The target is the probable acid stress chaperone HdeA from Brucella suis biovar 1.

Target sequence: ESAKTHKTDMAKKKVSELTCEDFNGLEESFKPTVVGWVVGFNKKGKEEDAVIDVDGIETVTPAIIEACKQEPKASFWKKAEAELKKVF

Starting antibody Fv, with heavy (HC) and light (LC) chains each numbered sequentially: VH: QVQLVQSGAEVKKPGSSVKVSCKASGGSARIQYDSWVRQAPGQGLEYLGEVLPYLDLINYNKKFKGRVTITADKSTSTAYMELSSLRSEDTAVYYCARLEYIKDDGGTYFMYWGQGTMVTVSS VL: DVVMTQSPLSLPVTLGQPASISCRSSQSLLSLSGDNILNWFQQRPGQSPRRLIYKASTRSSGVPDRFSGSGSGTDFTLKISRVEAEDVGVYYCMQSLRAPLTFGQGTKLEIK

Predicted structure:
């Protein structure tokens, strides 16, 4: 339990440190996984009404990419959360 | 410039495992990928998998699921690929490749390849 | 898996003449970012592969400008404007949009 909790927190920290230009520069084959990570953490931390599926990830990803182009130095995590709120 | 140096050739018996190393020197990109590709004698290239160490993410070719394990050791700048339950058709040259993304205006991708490691599986 | 199909598989060319290699994918390689995620590799005899082109048309650093890539969606082309002796080898296309990454069969370029 303790080791599992620490590993999850470290993974969130690494993803939360990504800038928007970091995310937009990732290889395309990894982008869905990273977006899914944000989706998964938001569902776990906001359990009231959050229901997110594969279609949700596909819907929000273009918006995140575009938002991140506007502010390359911004936090990817924060931009992704903002776009998720608009869709869900 | 990044240089990738792989471990030496290996001869293995069917049913055993092989672990190939790929040591990098010269690179400093925070976001970088290590991929593994093999080439059987006289054949084309075949993808095994790719790791993104910064986020601890790995993509595997499902064809090899359960037999391929890809790892990285950040302290030694070395990536590893282990293939288990070896068969004669696993005889191939195994290559590591590194993709580095260098952020500046527009960003640039640099790709480097190791020299290849011959793995021969014979009884 | 995305299937990559190259043609021709064997390409004899006279020195100084152009060469053209076709690559077709079973699925569109157009990403959500608007890029076509198609790579071209060269493998000279006895050597490791070397990436020539990424994102369908962007030359990798150090690659001569006689190499160019074009195409979109499912149809892609690598062109060599003037074949030199050092261009002998096998050329592969590869998609990197979706895991697993997949290669074409290869095109062997030879000087006739």
């Amino acid at each position: 339990e303790s080791a599992k909790t620490h590993k999850t927190d470290m993974a969130k920290k690494k993803v939360s440190e990504l800038t928007c230009e970091d995310f937009n520069g990732l290889e395309e084959s990894f982008k869905p996984t990273v977006v899914g990570w944000v989706v998964g953490f938001n569902k776990k931390g906001k359990e009231e009404d959050a229901v997110i599926d594969v279609d949700g990830i596909e819907t929000v990803t273009p918006a995140i990419i575009e938002a991140c182009k506007q502010e390359p130095k911004a936090s990817f995590w924060k931009k992704a959360e903002a776009e998720l709120k608009k869709v869900f | 410039q990044v240089q990738l140096v792989q471990s030496g050739a290996e001869v293995k018996k069917p049913g055993s495992s092989v672990k190939v190393s790929c040591k990098a020197s010269g690179g400093s990109a925070r976001i970088q990928y290590d991929s593994w590709v093999r080439q059987a004698p006289g054949q084309g290239l075949e993808y095994l998998g790719e790791v993104l160490p910064y986020l601890d993410l790995i993509n595997y070719n499902k064809k090899f699921k359960g037999r391929v394990t890809i790892t990285a050791d950040k302290s030694t700048s070395t990536a590893y690929m282990e293939l288990s339950s070896l068969r004669s058709e696993d005889t191939a040259v195994y290559y590591c490749a590194r993709l580095e993304y260098i952020k500046d205006d527009g960003g640039t991708y640099f790709m480097y390849w190791g020299q290849g490691t011959m793995v021969t599986v014979s009884s | 898996d995305v299937v990559m199909t190259q043609s021709p598989l064997s390409l004899p060319v006279t020195l100084g003449q152009p060469a053209s290699i076709s690559c077709r994918s079973s699925q569109s390689l157009l990403s959500l970012s608007g890029d076509n995620i198609l790579n071209w590799f060269q493998q000279r005899p006895g050597q490791s592969p070397r990436r020539l082109i990424y994102k369908a048309s962007t030359r990798s650093s150090g690659v001569p400008d006689r190499f160019s890539g074009s195409g979109s969606g499912t149809d892609f082309t690598l062109k060599i404007s003037r074949v030199e002796a050092e261009d002998v080898g096998v050329y592969y296309c590869m998609q990197s949009l979706r895991a697993p990454l997949t290669f074409g069969q290869g095109t062997k370029l030879e000087i006739k």

All structures and binding outcomes here are computed, not measured.

## Mutant 1

HC R30 forms a salt bridge with target D22. What does R30K do?

Result: Computed binding holds about level, and the starting design remains the template, the best design so far. Lysine keeps the bridge and hydrogen-bonds to the backbone of target E17, so either positive residue seems to serve.

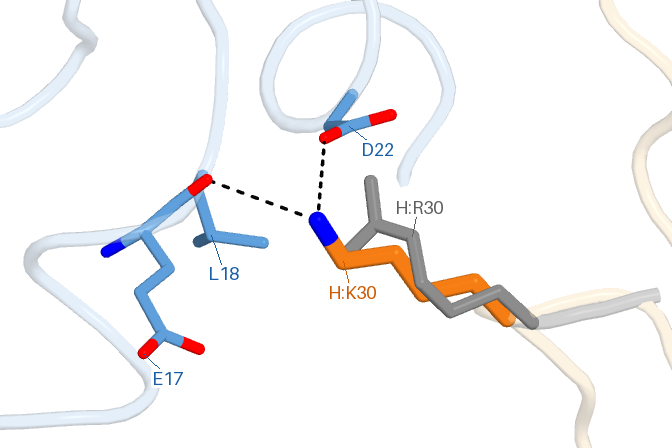
HC R30K near target E17, L18 and D22, with the old side chain gray, the new one orange and target residues blue. Only one of the repeated predictions is pictured each time, with dashes for its possible hydrogen bonds; the discussion ignores those that don't recur across predictions.

## Mutant 2

HC R30 pairs with target D22, while HC V51 only grazes target F30. How do R30Y and V51W fare together?

Result: The pair ranks worse. Tyrosine packs against and hydrogen-bonds to D22, while tryptophan adds little contact. Lost charge pairing or added bulk could be responsible; neither replacement is tested alone.

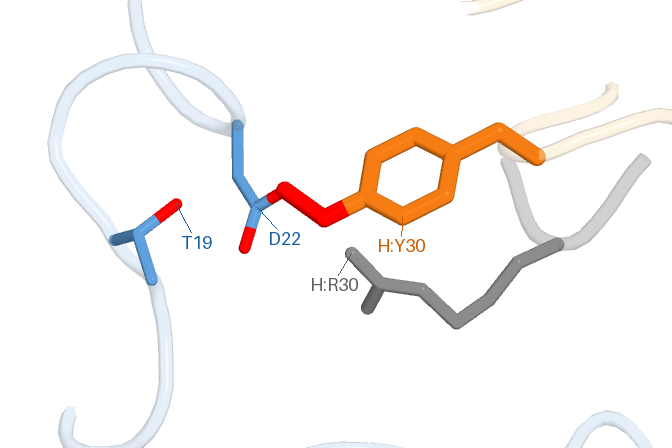
HC R30Y near target T19 and D22, with the old binder laid onto the new pose.

## Mutant 3

HC K103, in CDR-H3, lies against target E21 and forms salt bridges with E21 and D22. What follows from K103P?

Result: The modelled interaction gets stronger, and this becomes the template. Proline retains only the E21 packing, but hydrogen bonds appear from HC Y54 and Y101 to the backbones of target K14 and E21, respectively, and from HC N59 to target S29. A stiffer loop may seat the binder better.

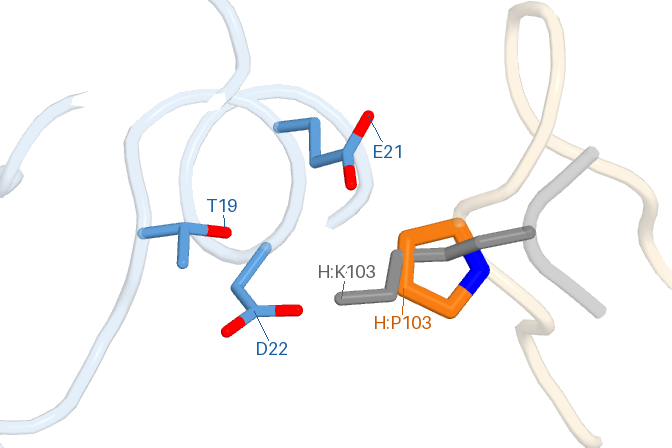
HC K103P near target T19, E21 and D22.

## Mutant 4

HC Y33, in CDR-H1, rests against target E27 and F30 and hydrogen-bonds to the E27 backbone. How does Y33R compare?

Result: It ranks far worse. No reliable pose emerges, so its contacts are unknown. The aromatic ring plausibly matters more than a charge complementary to E27.

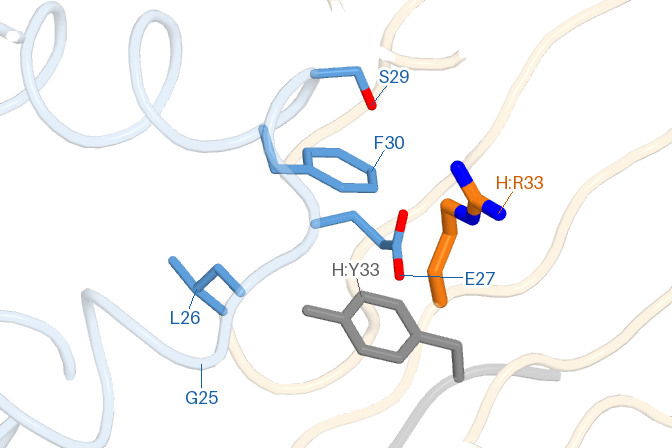
HC Y33R with target G25, L26, E27, S29 and F30.

## Mutant 5

HC Y54, in CDR-H2, packs against target K14 and L18 and hydrogen-bonds to E17 and the K14 backbone. What happens with Y54L?

Result: The ranking hardly moves, and the template stays. Leucine only brushes K14 and L18, while HC R30 and I31 gain packing on target D22, possibly compensating.

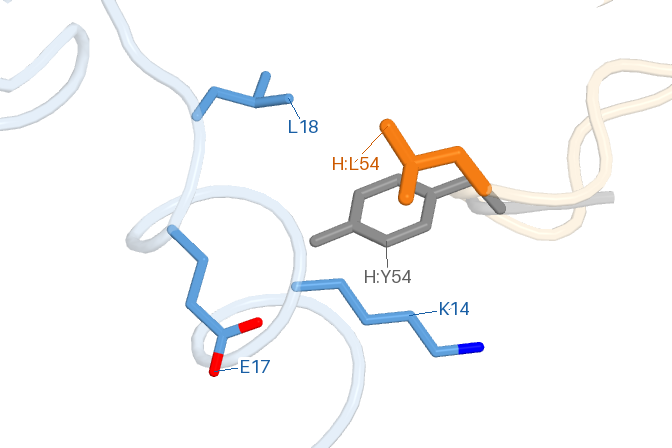
HC Y54L near target K14, E17 and L18.

## Mutant 6

HC P103 sits against target E21. What is the effect of P103H?

Result: Computed binding goes down. Histidine contacts target E21 and D22 and hydrogen-bonds to the latter, but the hydrogen bonds that arrived with proline disappear. This suggests that loop shape outweighs direct polar contact here.

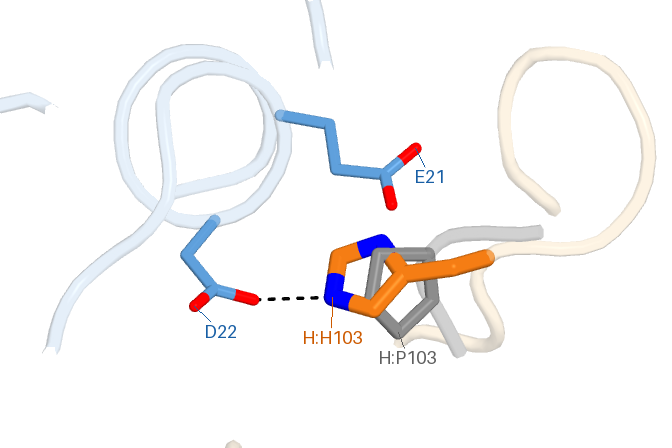
HC P103H beside target E21 and D22.

## Mutant 7

HC L52, in CDR-H2, leans on target F30. How does L52M fare?

Result: The modelled interaction is about as strong, so leucine stays. Methionine packs against target L26 instead, apparently trading one hydrophobic contact for another.

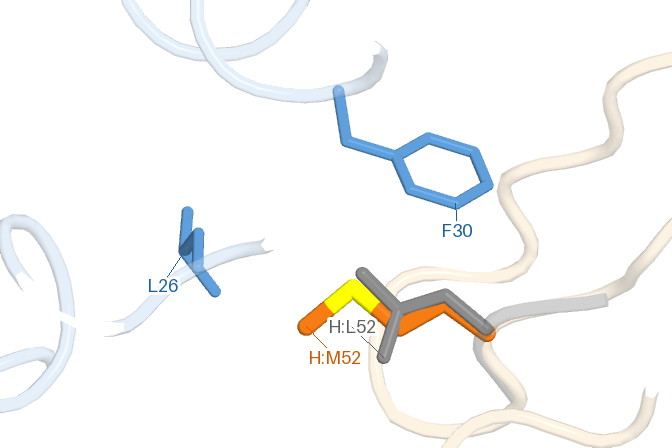
HC L52M beside target L26 and F30.

## Mutant 8

What if the same HC L52, against target F30, undergoes the replacement L52V?

Result: This mutant ranks worse. Valine still reaches F30, but HC Y54 loses its packing on target L18 and its bond to the K14 backbone, and HC L55 leaves target W37. The shorter, beta-branched side chain may shift the loop.

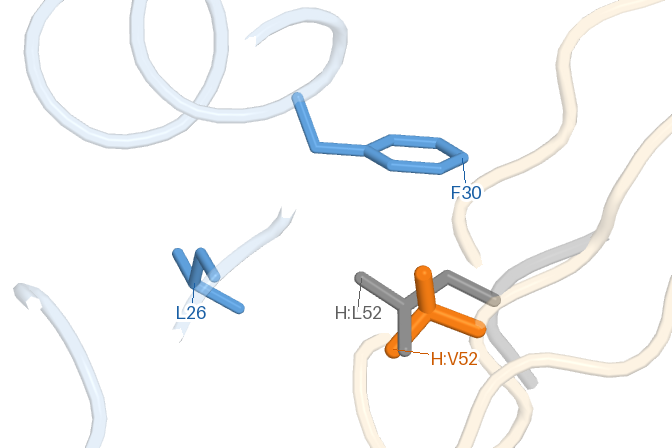
HC L52V beside target L26 and F30.

## Mutant 9

HC Y101, in CDR-H3, covers target E21 and G25 and hydrogen-bonds to the E21 backbone. What does Y101L do?

Result: The modelled interaction gets weaker. Leucine touches target D22, G25 and L26 without that bond, and HC L52 loses target F30. A flat ring probably fits better over the glycine.

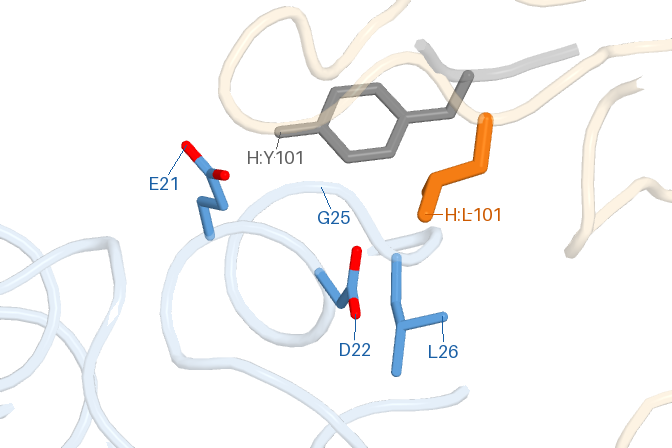
HC Y101L near target E21, D22, G25 and L26.

## Mutant 10

HC Y54 contacts target K14, E17 and L18. Where does Y54D rank?

Result: It ranks worse than the template. Aspartate scarcely reaches K14. Since leucine is tolerated with little contact, the likely cost is a negative charge near acidic E17 and nonpolar L18.

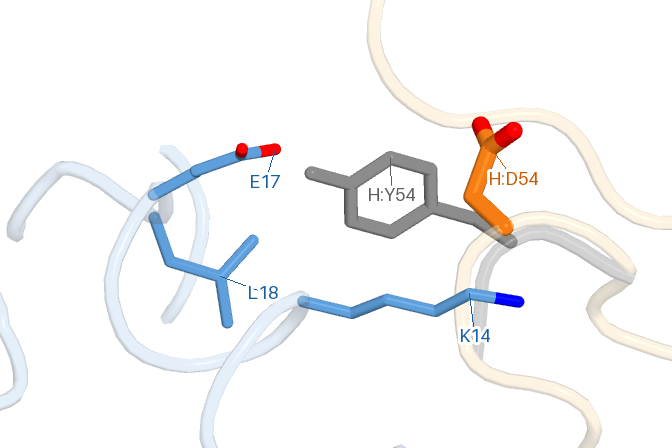
HC Y54D near target K14, E17 and L18.

## Mutant 11

LC L101, in CDR-L3, makes no consistent contact with the target. What comes of L101H?

Result: Computed binding goes up, and the replacement joins the template. Histidine lightly touches target E27 and S29, and LC S33 gains a hydrogen bond to target K31. A polar residue may suit these neighbors, though such sparse contacts explain little.

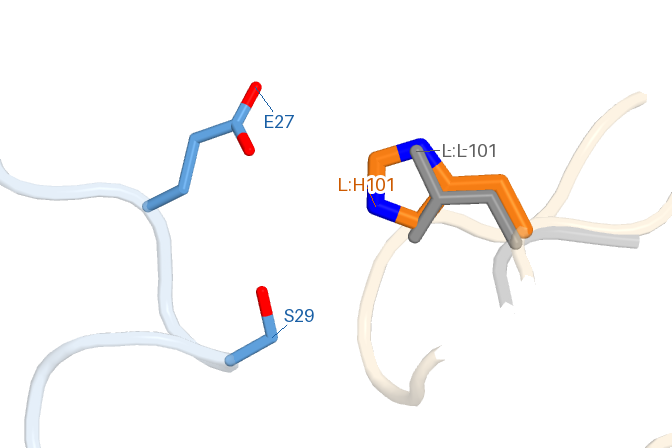
LC L101H near target E27 and S29.

## Mutant 12

In CDR-H2, HC P53 has no lasting target contact, while HC L57 lies against target F30, T33 and W37. What do P53V and L57I do together?

Result: The mutant ranks better, and both replacements are carried forward. Isoleucine keeps the same partners and valine stays off the target. HC L52 adds packing on target L26, and the HC Y54 backbone bonds to target K14. The loop may settle more favorably, but neither replacement can be credited alone.

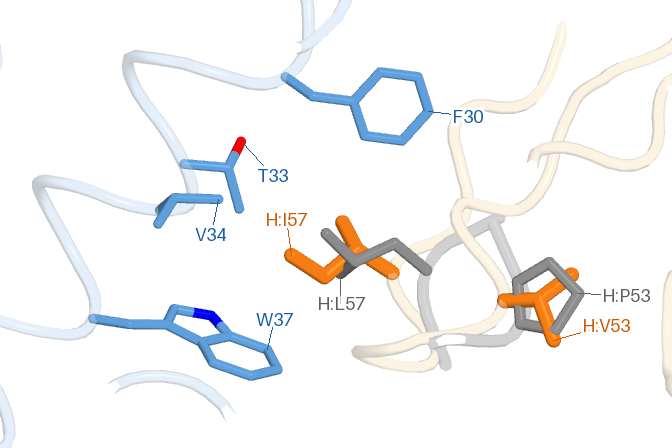
HC L57I and P53V with target F30, T33, V34 and W37.

## Mutant 13

LC L32, in CDR-L1, meets target T61 and P62. How does L32S compare?

Result: Computed binding is essentially unchanged, and the template keeps leucine. Serine retains only the P62 contact, suggesting that bulk matters little here.

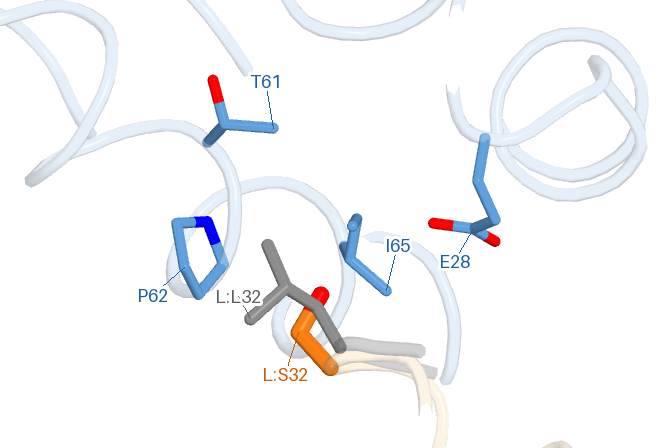
LC L32S near target E28, T61, P62 and I65.

## Mutant 14

HC Y54 still contacts target K14, E17 and L18, now also bonding to K14 through its own backbone. What does Y54D do in this template?

Result: The modelled interaction gets weaker. Of this residue's contacts, only the bond from its backbone survives. Negative charge near E17 again seems a likely cost.

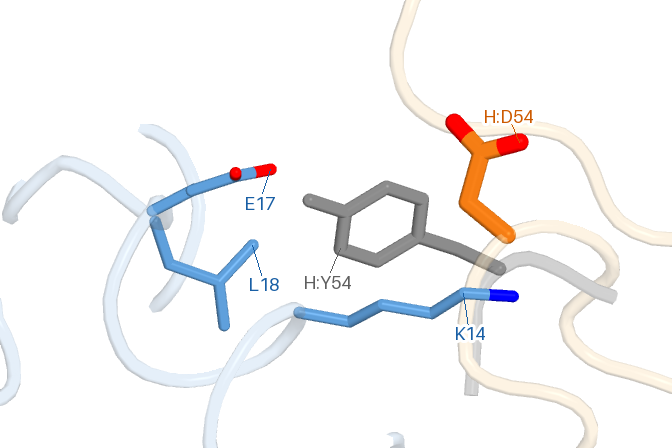
HC Y54D with target K14, E17 and L18.

## Mutant 15

HC L99, in CDR-H3, presses against target E27. What happens with L99R?

Result: Computed binding goes down. Arginine keeps the packing and adds a salt bridge to E27, so the contacts do not explain the decline. Burying a large charged group may cost more than the bridge returns.

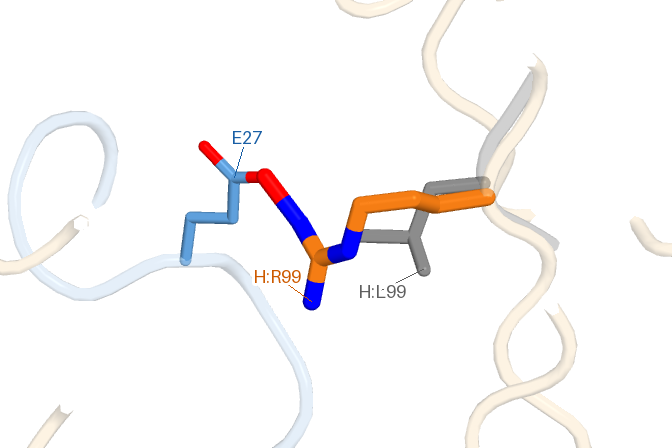
HC L99R beside target E27.

## What the predictions favor

The best design is mutant 12, carrying HC P53V, L57I and K103P with LC L101H. It ranks far better than the start, and its interface is predicted with moderate confidence.

Final sequence: VH: QVQLVQSGAEVKKPGSSVKVSCKASGGSARIQYDSWVRQAPGQGLEYLGEVLVYLDIINYNKKFKGRVTITADKSTSTAYMELSSLRSEDTAVYYCARLEYIPDDGGTYFMYWGQGTMVTVSS VL: DVVMTQSPLSLPVTLGQPASISCRSSQSLLSLSGDNILNWFQQRPGQSPRRLIYKASTRSSGVPDRFSGSGSGTDFTLKISRVEAEDVGVYYCMQSLRAPHTFGQGTKLEIK

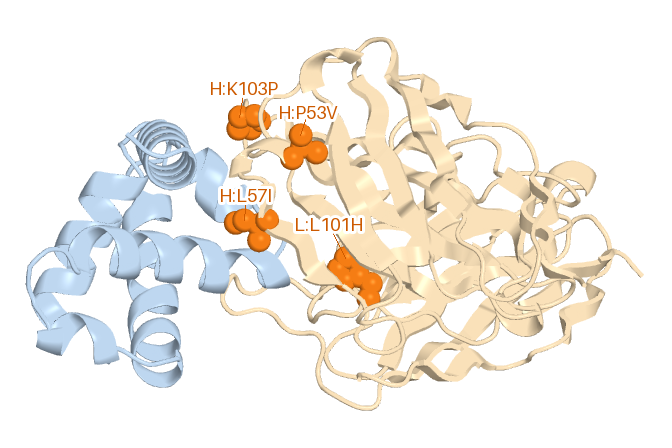
The final complex, with the target pale blue, the binder pale orange and side chains that differ from the start as orange spheres.

The predictions favor aromatic side chains at HC 33, against target E27 and F30, and at HC 101, over target G25. Hydrophobic HC L52, L55 and I57 cover the target patch around L26, F30, V34 and W37, with leucine or methionine preferred to valine at HC 52. LC S31, S33, I37 and L97 surround target E28, though their preferences are untested.

Proline at HC 103, histidine at LC 101 and the HC V53 and I57 pair raise computed binding while adding little direct contact. HC 30 accepts arginine or lysine opposite target D22, HC 54 tyrosine or leucine, and LC 32 leucine or serine.

The predictions disfavor aspartate at HC 54, leucine at HC 101, histidine at HC 103 and the HC Y30 and W51 pair. They also disfavor arginine at HC 99 and especially HC 33: acidic as this site is, fit appears to count for more than added positive charge.